Biochemist: Which surface does this nanobody cover? Its target is an OmpA family protein from an unclassified Cupriavidus.

Target sequence: MGAGIALLCILAYFLYRQHNDNQALVREVEQLSARVLSEQASMDQRMARLLAPEIASGTTSLGKTGDRVFLLFSSDSGFAANSAVIKPQLARQLDQLGTVLDDTDGLVTVIGHADASLGAYNGEAVNLALSQARAMAVGRYLQEKGAAGGRITVLGRGSADPIADNGTETGRALNRRIEIVIDRSRRDAAPATSGGPPTRADTSHRR

Starting nanobody: EVQLVESGGGLVQAGGSLRLSCVASGINSNLDSIAWYRQPPGNERDWVATIRRGMLFYADSVKGRFTVSRDNAKNTLYLQMNSLEPEDTATYYCWDYDRKIWGQGTLVTVSS

Co-folded model of the target and the binder:
């Protein structure tokens, strides 16, 4: 049998092996994608159950877009006027959220929002400071309860991002809120520990 | 360029219903953060409702009577207005919070 035929068989075998390996990787990615989507749907359902009274009363709102889950908490229910001290009602909601965040790998962003009712030009500096302080308080609370670990980012937006009219009290009350964004679309969680033994990724529920 | 175009306004009797449409066009024309406003004749614009990330918010004056919904296939936001009262007479506008643009408005007249 000629040496040229043997080399062609070896090459064909190698290409066959590479094709099969690529297909196996595609299937693995598809399966991992399906598991991530299932976990997010379960997280949505768990949050809705845990926060059902507050959602029904309108002091908390839950939404999602793609891989992101959004929670809005009323600042009027969660803080005293001009304060970043967390009231018991908000603390209970954050405790419940913390049980869900332990089950997710997503990046968590806590965003403070204010209304635009303070009037004077310098009122926006107060809005920024208060909204930032409230976001920090919520972020620290979640970290102290062991939620999300180091995956929490905080920021204040002052009155820059209203969802309702600042010209009415109802609209201002809706604008006074803490927003928590849980974003599983971020791809940076893998290399911290996932590049090591890939089987350690089985503990990725921490992310 | 993104544009918002309202439609569906008209004359309706008190107690009646009307459905307004807000159509977005252009690149990145999703309707994630859109509000309905209305301007009664001779008055300032009043906030009516907001959709943000699937969350819905309503002014007290319309809660229970007005409903916002979205058709993603048509890239259209709807305002279903039920139990209309003469006080609901206004020009109704869409507002995009992210892009800071208004639609042209659609007039709703509610007769007694």
């Amino acid at each position: 049998m000629g040496a040229g035929i043997a080399l062609l068989c070896i090459l064909a075998y190698f290409l066959y092996r590479q094709h099969n390996d690529n297909q196996a990787l595609v299937r693995e990615v598809e399966q991992l994608s399906a598991r991530v989507l299932s976990e997010q749907a379960s997280m949505d359902q768990r949050m809705a159950r845990l926060l059902a009274p507050e959602i029904a009363s309108g002091t908390t709102s839950l939404g999602k877009t793609g891989d992101r889950v959004f929670l809005l908490f009323s600042s009027d229910s969660g803080f005293a006027a001009n304060s970043a001290v967390i009231k018991p009602q908000l603390a209970r909601q954050l405790d419940q959220l913390g049980t869900v965040l332990d089950d997710t790998d997503g990046l968590v962003t806590v965003i403070g929002h204010a209304d635009a009712s303070l009037g004077a030009y310098n009122g926006e500096a107060v809005n920024l400071a208060l909204s930032q302080a409230r976001a920090m308080a919520v972020g620290r609370y979640l970290q102290e309860k062991g939620a999300a670990g180091g995956r929490i980012t905080v920021l204040g937006r002052g009155s820059a991002d209203p969802i309702a009219d600042n010209g009415t009290e109802t609209g201002r009350a809706l604008n006074r809120r803490i927003e928590i964004v849980i974003d599983r679309s971020r791809r940076d969680a893998a290399p911290a520990t996932s590049g090591g033994p890939p089987t350690r990724a089985d503990t990725s529920h921490r992310r | 360029e993104v544009q918002l175009v309202e439609s569906g306004g008209g004359l309706v009797q008190a107690g009646g219903s009307l459905r307004l449409s807000c159509v977005a066009s252009g690149i990145n024309s999703n309707l994630d953060s859109i509000a309905w406003y209305r301007q009664p004749p001779g008055n300032e614009r009043d906030w009516v409702a907001t959709i943000r990330r699937g969350m819905l918010f309503y002014a007290d004056s319309v809660k229970g009577r007005f409903t916002v919904s979205r058709d993603n296939a048509k890239n259209t936001l709807y305002l279903q207005m039920n139990s209309l009262e003469p006080e609901d007479t206004a020009t109704y506008y869409c507002w995009d919070y992210d892009r800071k643009i208004w639609g042209q408005g659609t007039l709703v007249t509610v007769s007694s």

Structural biologist: It covers a strand surface that includes target S61, F70 and L72, the neighbouring loop around I163, and helix residues T170 and L174. Most contacts come from the binder's CDR2, with others from CDR3 and the framework. Numbering is sequential along each chain, with no antibody scheme. All structures and outcomes here are computed predictions, not laboratory measurements.

Biochemist: The first trial mutates the binder with R52Y and L56T. What happens?

Structural biologist: The pair comes out ahead in the prediction and becomes the working design. In CDR2, R52 pairs with target D161 but sits near the like charge of target R177. Y52 keeps the contact with target I163, adds L72 and hydrogen-bonds to E179. Position 56 has no steady contact either way, so tyrosine is the likelier contributor, though this trial cannot separate the two.

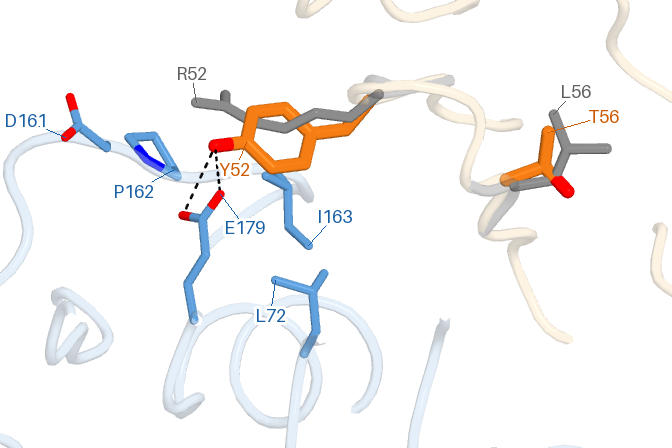
R52Y and L56T with target L72, D161, I163 and E179; old side chains are gray, new ones orange and target residues blue. In every panel, a dashed line is a polar contact in that particular model; the description keeps to bonds found in a majority of the models.

Biochemist: How does T50K fare?

Structural biologist: It comes out far behind the working design. Binder T50, in CDR2, hydrogen-bonds to the backbone of target I163. Lysine still touches I163 but loses that bond, suggesting that a short hydroxyl side chain fits here better than a long, charged one.

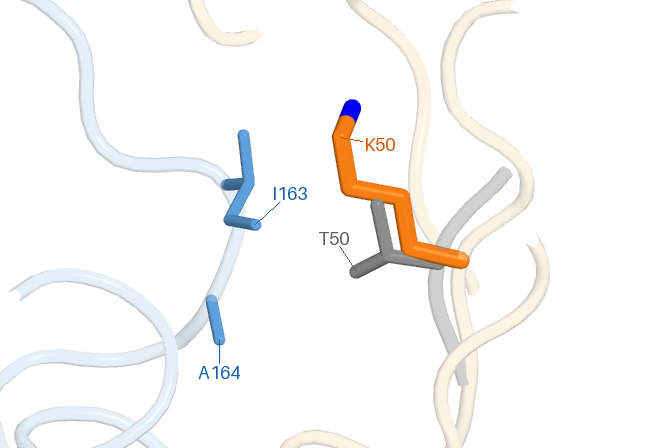
T50K beside target I163 and A164.

Biochemist: What about R53I with Y97I?

Structural biologist: The prediction puts that pair far behind. In the working design, binder R53 lies against target F70 and forms a salt bridge with E179, while Y97 in CDR3 rests on target P162 and I163. The variant cannot be placed reliably, so its contacts are unknown and neither mutation can be singled out.

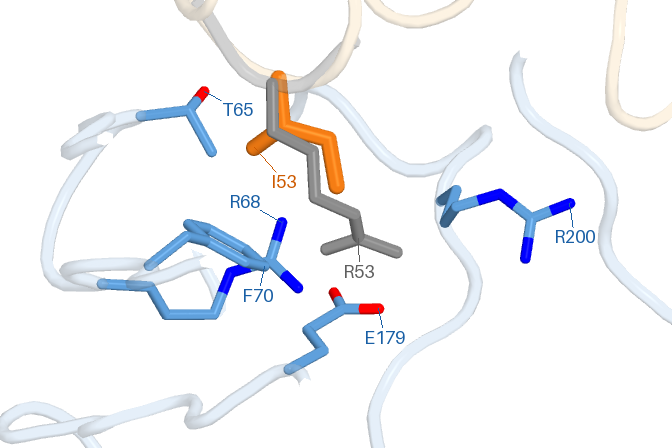
R53I with target T65, R68, F70 and E179.

Biochemist: And Y52S together with F57I?

Structural biologist: This also comes out far behind, with no dependable binding orientation. Binder Y52 and F57 both cover target L72 and I163, and F57 reaches S61 and L174 too. Removing both rings plausibly strips much of the cover from this hydrophobic patch.

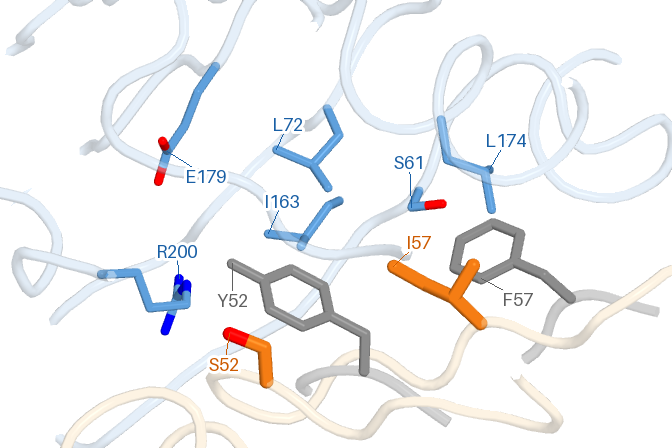
Y52S and F57I with target S61, L72, I163, L174 and E179.

Biochemist: What does Y52F do?

Structural biologist: It falls behind in the prediction. Phenylalanine still meets target L72 and I163 but has no hydroxyl to bond with E179, and binder T50 loses its packing against I163. The tyrosine seems useful for its polar tip as well as its ring.

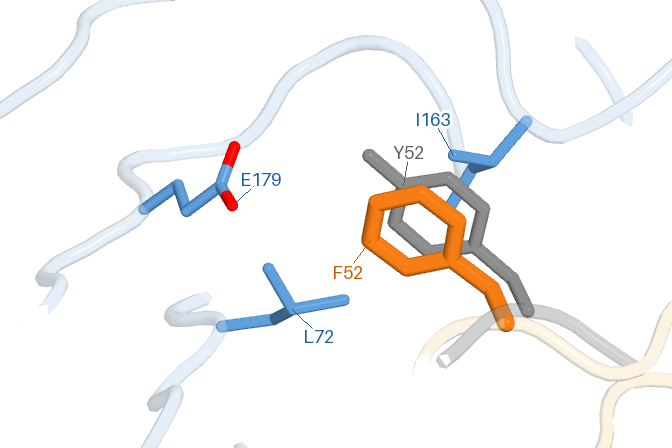
Y52F beside target L72, I163 and E179.

Biochemist: How do F57W and Y58I compare with the working design?

Structural biologist: They come out far behind. W57 keeps the same target partners and adds a hydrogen bond to S61, while binder M55 gains contact with target F70. Position 58 has no lasting contact before or after. These contacts don't explain the loss, which could stem from either mutation.

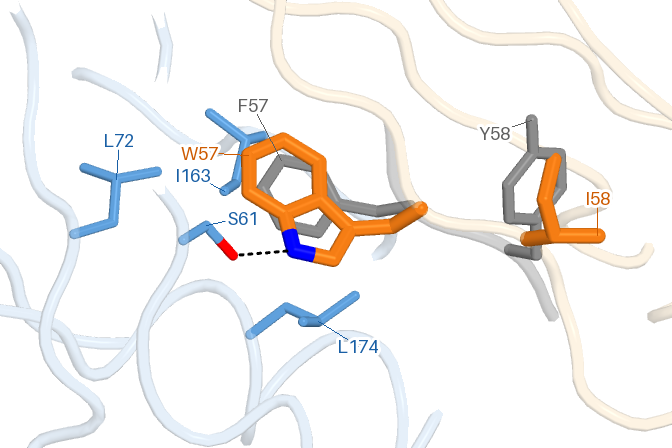
F57W and Y58I with target S61, L72, I163 and L174.

Biochemist: Suppose R53L is combined with F57I?

Structural biologist: That trial lands far behind, and the model finds no convincing placement. Leucine cannot reproduce the salt bridge from binder R53 to target E179, and isoleucine lacks the flat ring that F57 lays on target L72 and I163. Either loss could matter.

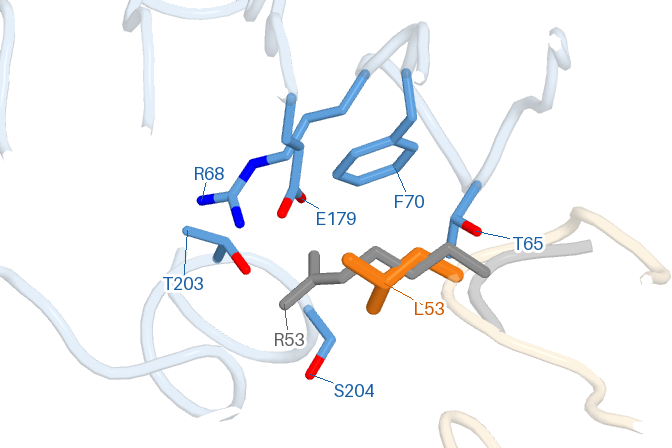
R53L with target T65, R68, F70 and E179.

Biochemist: And R53H alone?

Structural biologist: Histidine comes out ahead in the prediction and joins the working design. It gives up the salt bridge to target E179 but stays against F70, and it both touches and hydrogen-bonds to T65. Its backbone also bonds to that of target K64, as in the starting design. A compact polar ring apparently suits this strand better than a long cation.

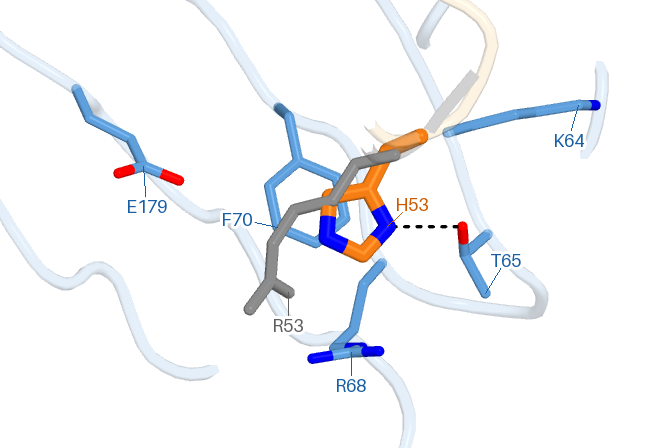
R53H among target K64, T65, F70 and E179.

Biochemist: Where does Y52T end up?

Structural biologist: Behind the working design. Threonine only grazes target I163 and loses the tyrosine's contacts with L72 and E179. It has a hydroxyl, but is presumably too short to deliver it to the carboxylate.

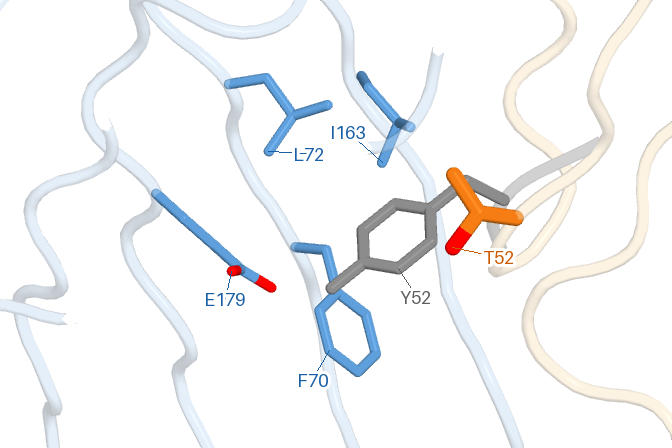
Y52T with target F70, L72, I163 and E179.

Biochemist: In CDR3, what comes of Y97S and K100I?

Structural biologist: The pair comes out behind. Serine loses the tyrosine's hold on target P162 and I163, and I100 loses the lysine's faint contact with target A160. Binder W47 also parts from target L174. The missing ring looks like the larger change, although it isn't isolated here.

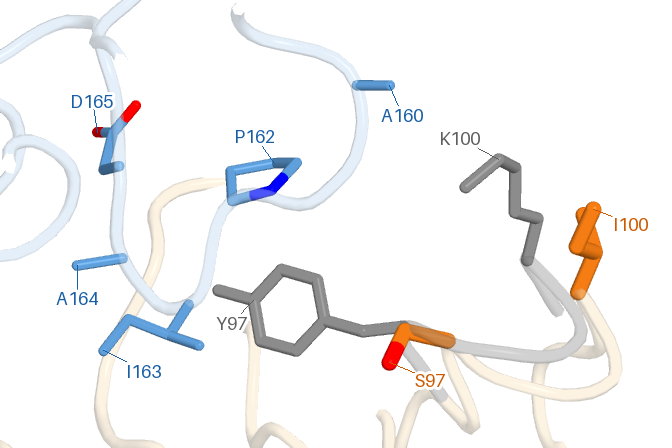
Y97S and K100I with target A160, P162 and I163.

Biochemist: What about I34A in CDR1?

Structural biologist: It comes out about level in the prediction, and the working design keeps I34. Neither side chain makes steady contact with the target, which fits the lack of effect.

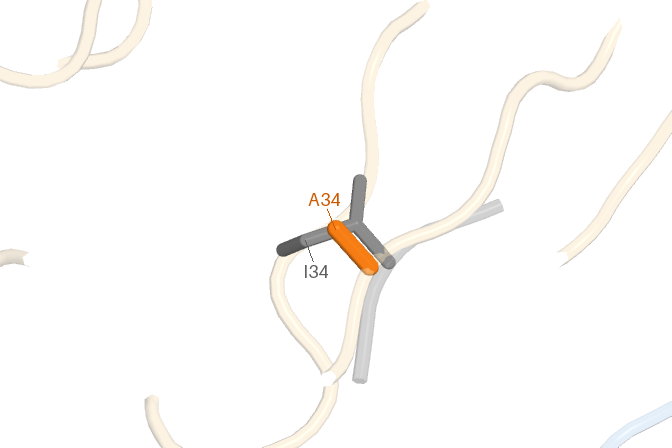
I34A, with no target residue close enough to be drawn.

Biochemist: How does T50D do?

Structural biologist: Aspartate finishes far behind, without a trustworthy model of the complex. Threonine's hydroxyl can donate a hydrogen bond to the backbone of target I163, whereas a charged carboxylate cannot. Together with T50K, this suggests that the site tolerates neither charge well.

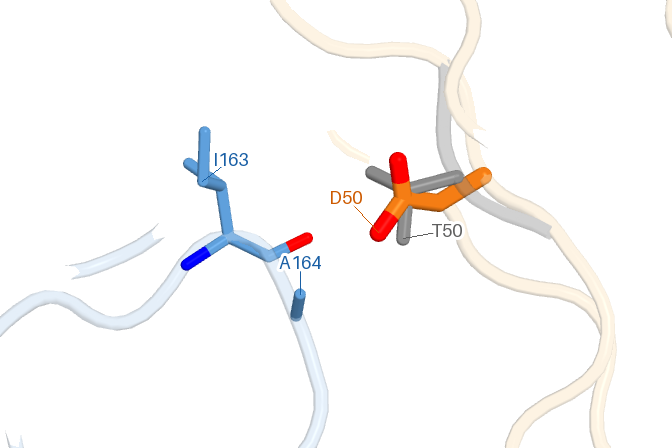
T50D, laid onto the earlier design's pose, beside target I163 and A164.

Biochemist: What is the result for D32K with F57R?

Structural biologist: In the prediction they come out far behind, and the binder shifts on the target. R57 hydrogen-bonds to target S61 and keeps L174 but loses L72 and I163, probably poor partners for a charged group. In CDR1, K32 loses the aspartate's light contacts with target T65 and R68. A new bond from binder Y97 to the backbone of target P162 evidently doesn't compensate.

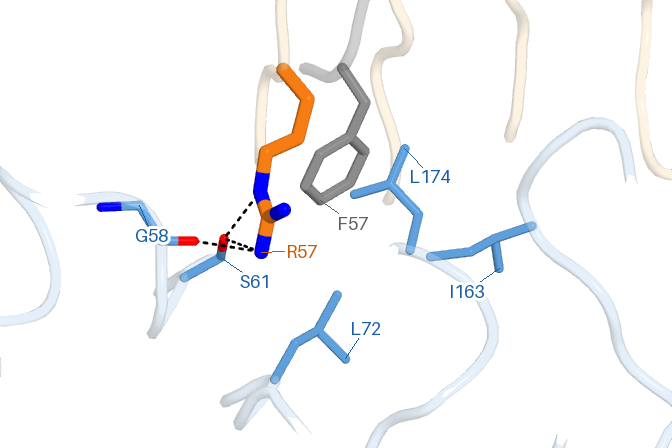
F57R with target S61, L72, I163 and L174.

Biochemist: And D32L with Y97A?

Structural biologist: That combination ends far behind too. Binder L32 only brushes target T65, while A97 keeps a trace of contact with target P162 and none with I163. Shrinking position 97 again uncovers the target loop, though the mutation at 32 may share responsibility.

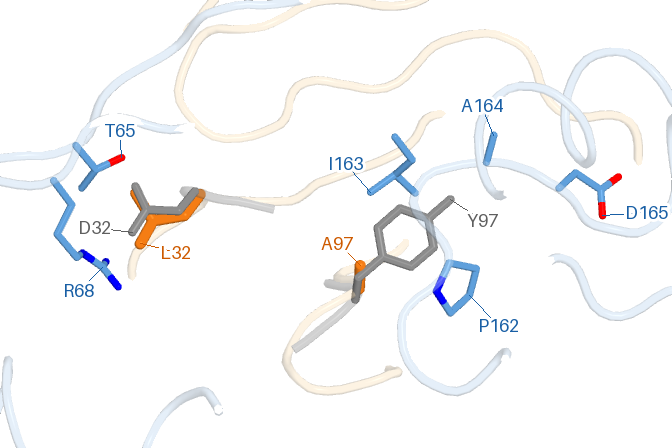
D32L and Y97A with target T65, R68, P162 and I163.

Biochemist: What happens with M55Y?

Structural biologist: It comes out far behind, and no reliable arrangement emerges. Binder M55, in CDR2, lies along target S61, L62 and G63 and against L72. A flexible methionine can follow that strand closely, whereas a broad, rigid ring may not fit.

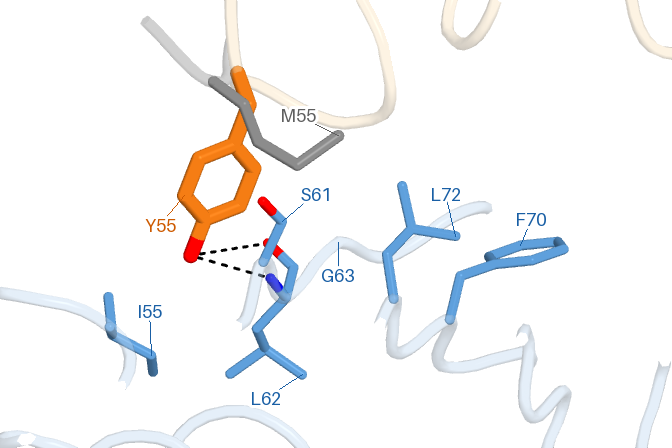
M55Y with target S61, L62, G63 and L72.

Biochemist: How about I34V and H53N?

Structural biologist: The prediction leaves them far behind. N53 retains the hydrogen bonds to target K64 and T65 and the contact with F70, but no longer nestles against T65. The binder shifts, and its T50 loses packing with target I163. Since alanine is tolerated at 34, losing the histidine ring is the likelier cause, but that is an inference.

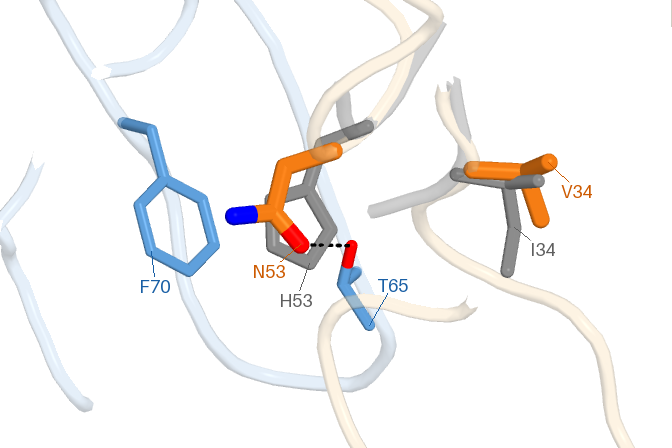
H53N and I34V with target T65 and F70, the old binder laid onto the new pose.

Biochemist: What do Y97W and R99K give?

Structural biologist: They come out ahead, and both enter the working design. W97 keeps target P162 and I163 and extends to A164, while position 99 has no steady contact as either residue. Wider coverage of the loop by the indole is a plausible reason, though neither mutation is tried alone.

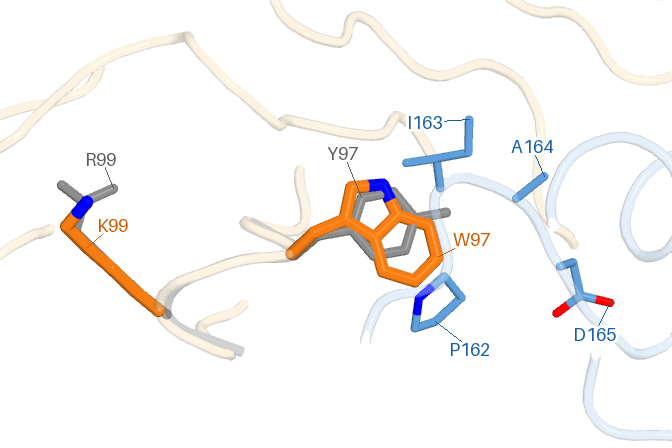
Y97W and R99K with target P162, I163, A164 and D165.

Biochemist: And H53E?

Structural biologist: Glutamate comes out behind in the prediction. Like asparagine, it preserves the bonds to target K64 and T65 and the contact with F70, but loses the snug fit against T65. Binder D98 gains a salt bridge to target R200, apparently too little to compensate. Hydrogen bonding alone seems insufficient at 53.

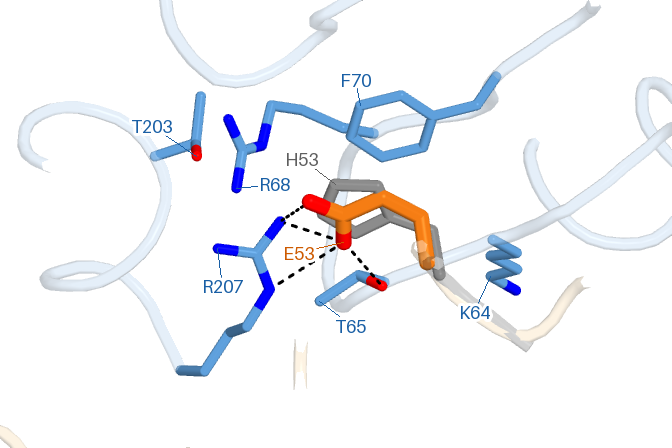
H53E with target K64, T65, R68 and F70.

Biochemist: Which design is best overall?

Structural biologist: The one carrying R52Y, R53H, L56T, Y97W and R99K. It comes out far ahead of the start in the prediction, with a confidently modelled interface.

Final nanobody: EVQLVESGGGLVQAGGSLRLSCVASGINSNLDSIAWYRQPPGNERDWVATIYHGMTFYADSVKGRFTVSRDNAKNTLYLQMNSLEPEDTATYYCWDWDKKIWGQGTLVTVSS

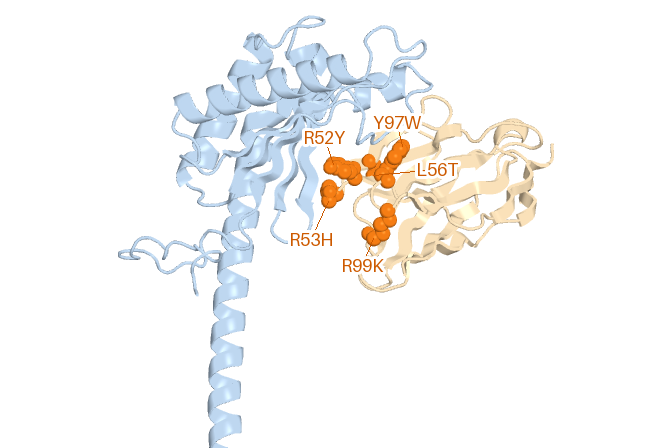
The whole final complex, with the target pale blue, the binder pale orange and side chains that differ from the start as orange spheres.

Biochemist: So what does this target want from a binder?

Structural biologist: The predictions favor hydrophobic cover over target L72 and I163, edged with well-placed hydrogen bonds. In the binder's CDR2, that means a small, neutral threonine at 50 for the loop backbone, tyrosine at 52 to reach target E179, and histidine at 53 against target T65 and F70. Flexible M55 and aromatic F57 complete the patch. In CDR3, they favor a large ring at 97 across target P162 to A164. The framework adds W47, against target A164, D165 and L174, and D60, bonded to target T170, though neither is varied.

The predictions disfavor charge at binder position 50, shortening 52 or removing its hydroxyl, glutamate at 53 and tyrosine at 55. Replacing F57 or shrinking 97 also looks unfavorable, although that evidence comes only from paired mutations.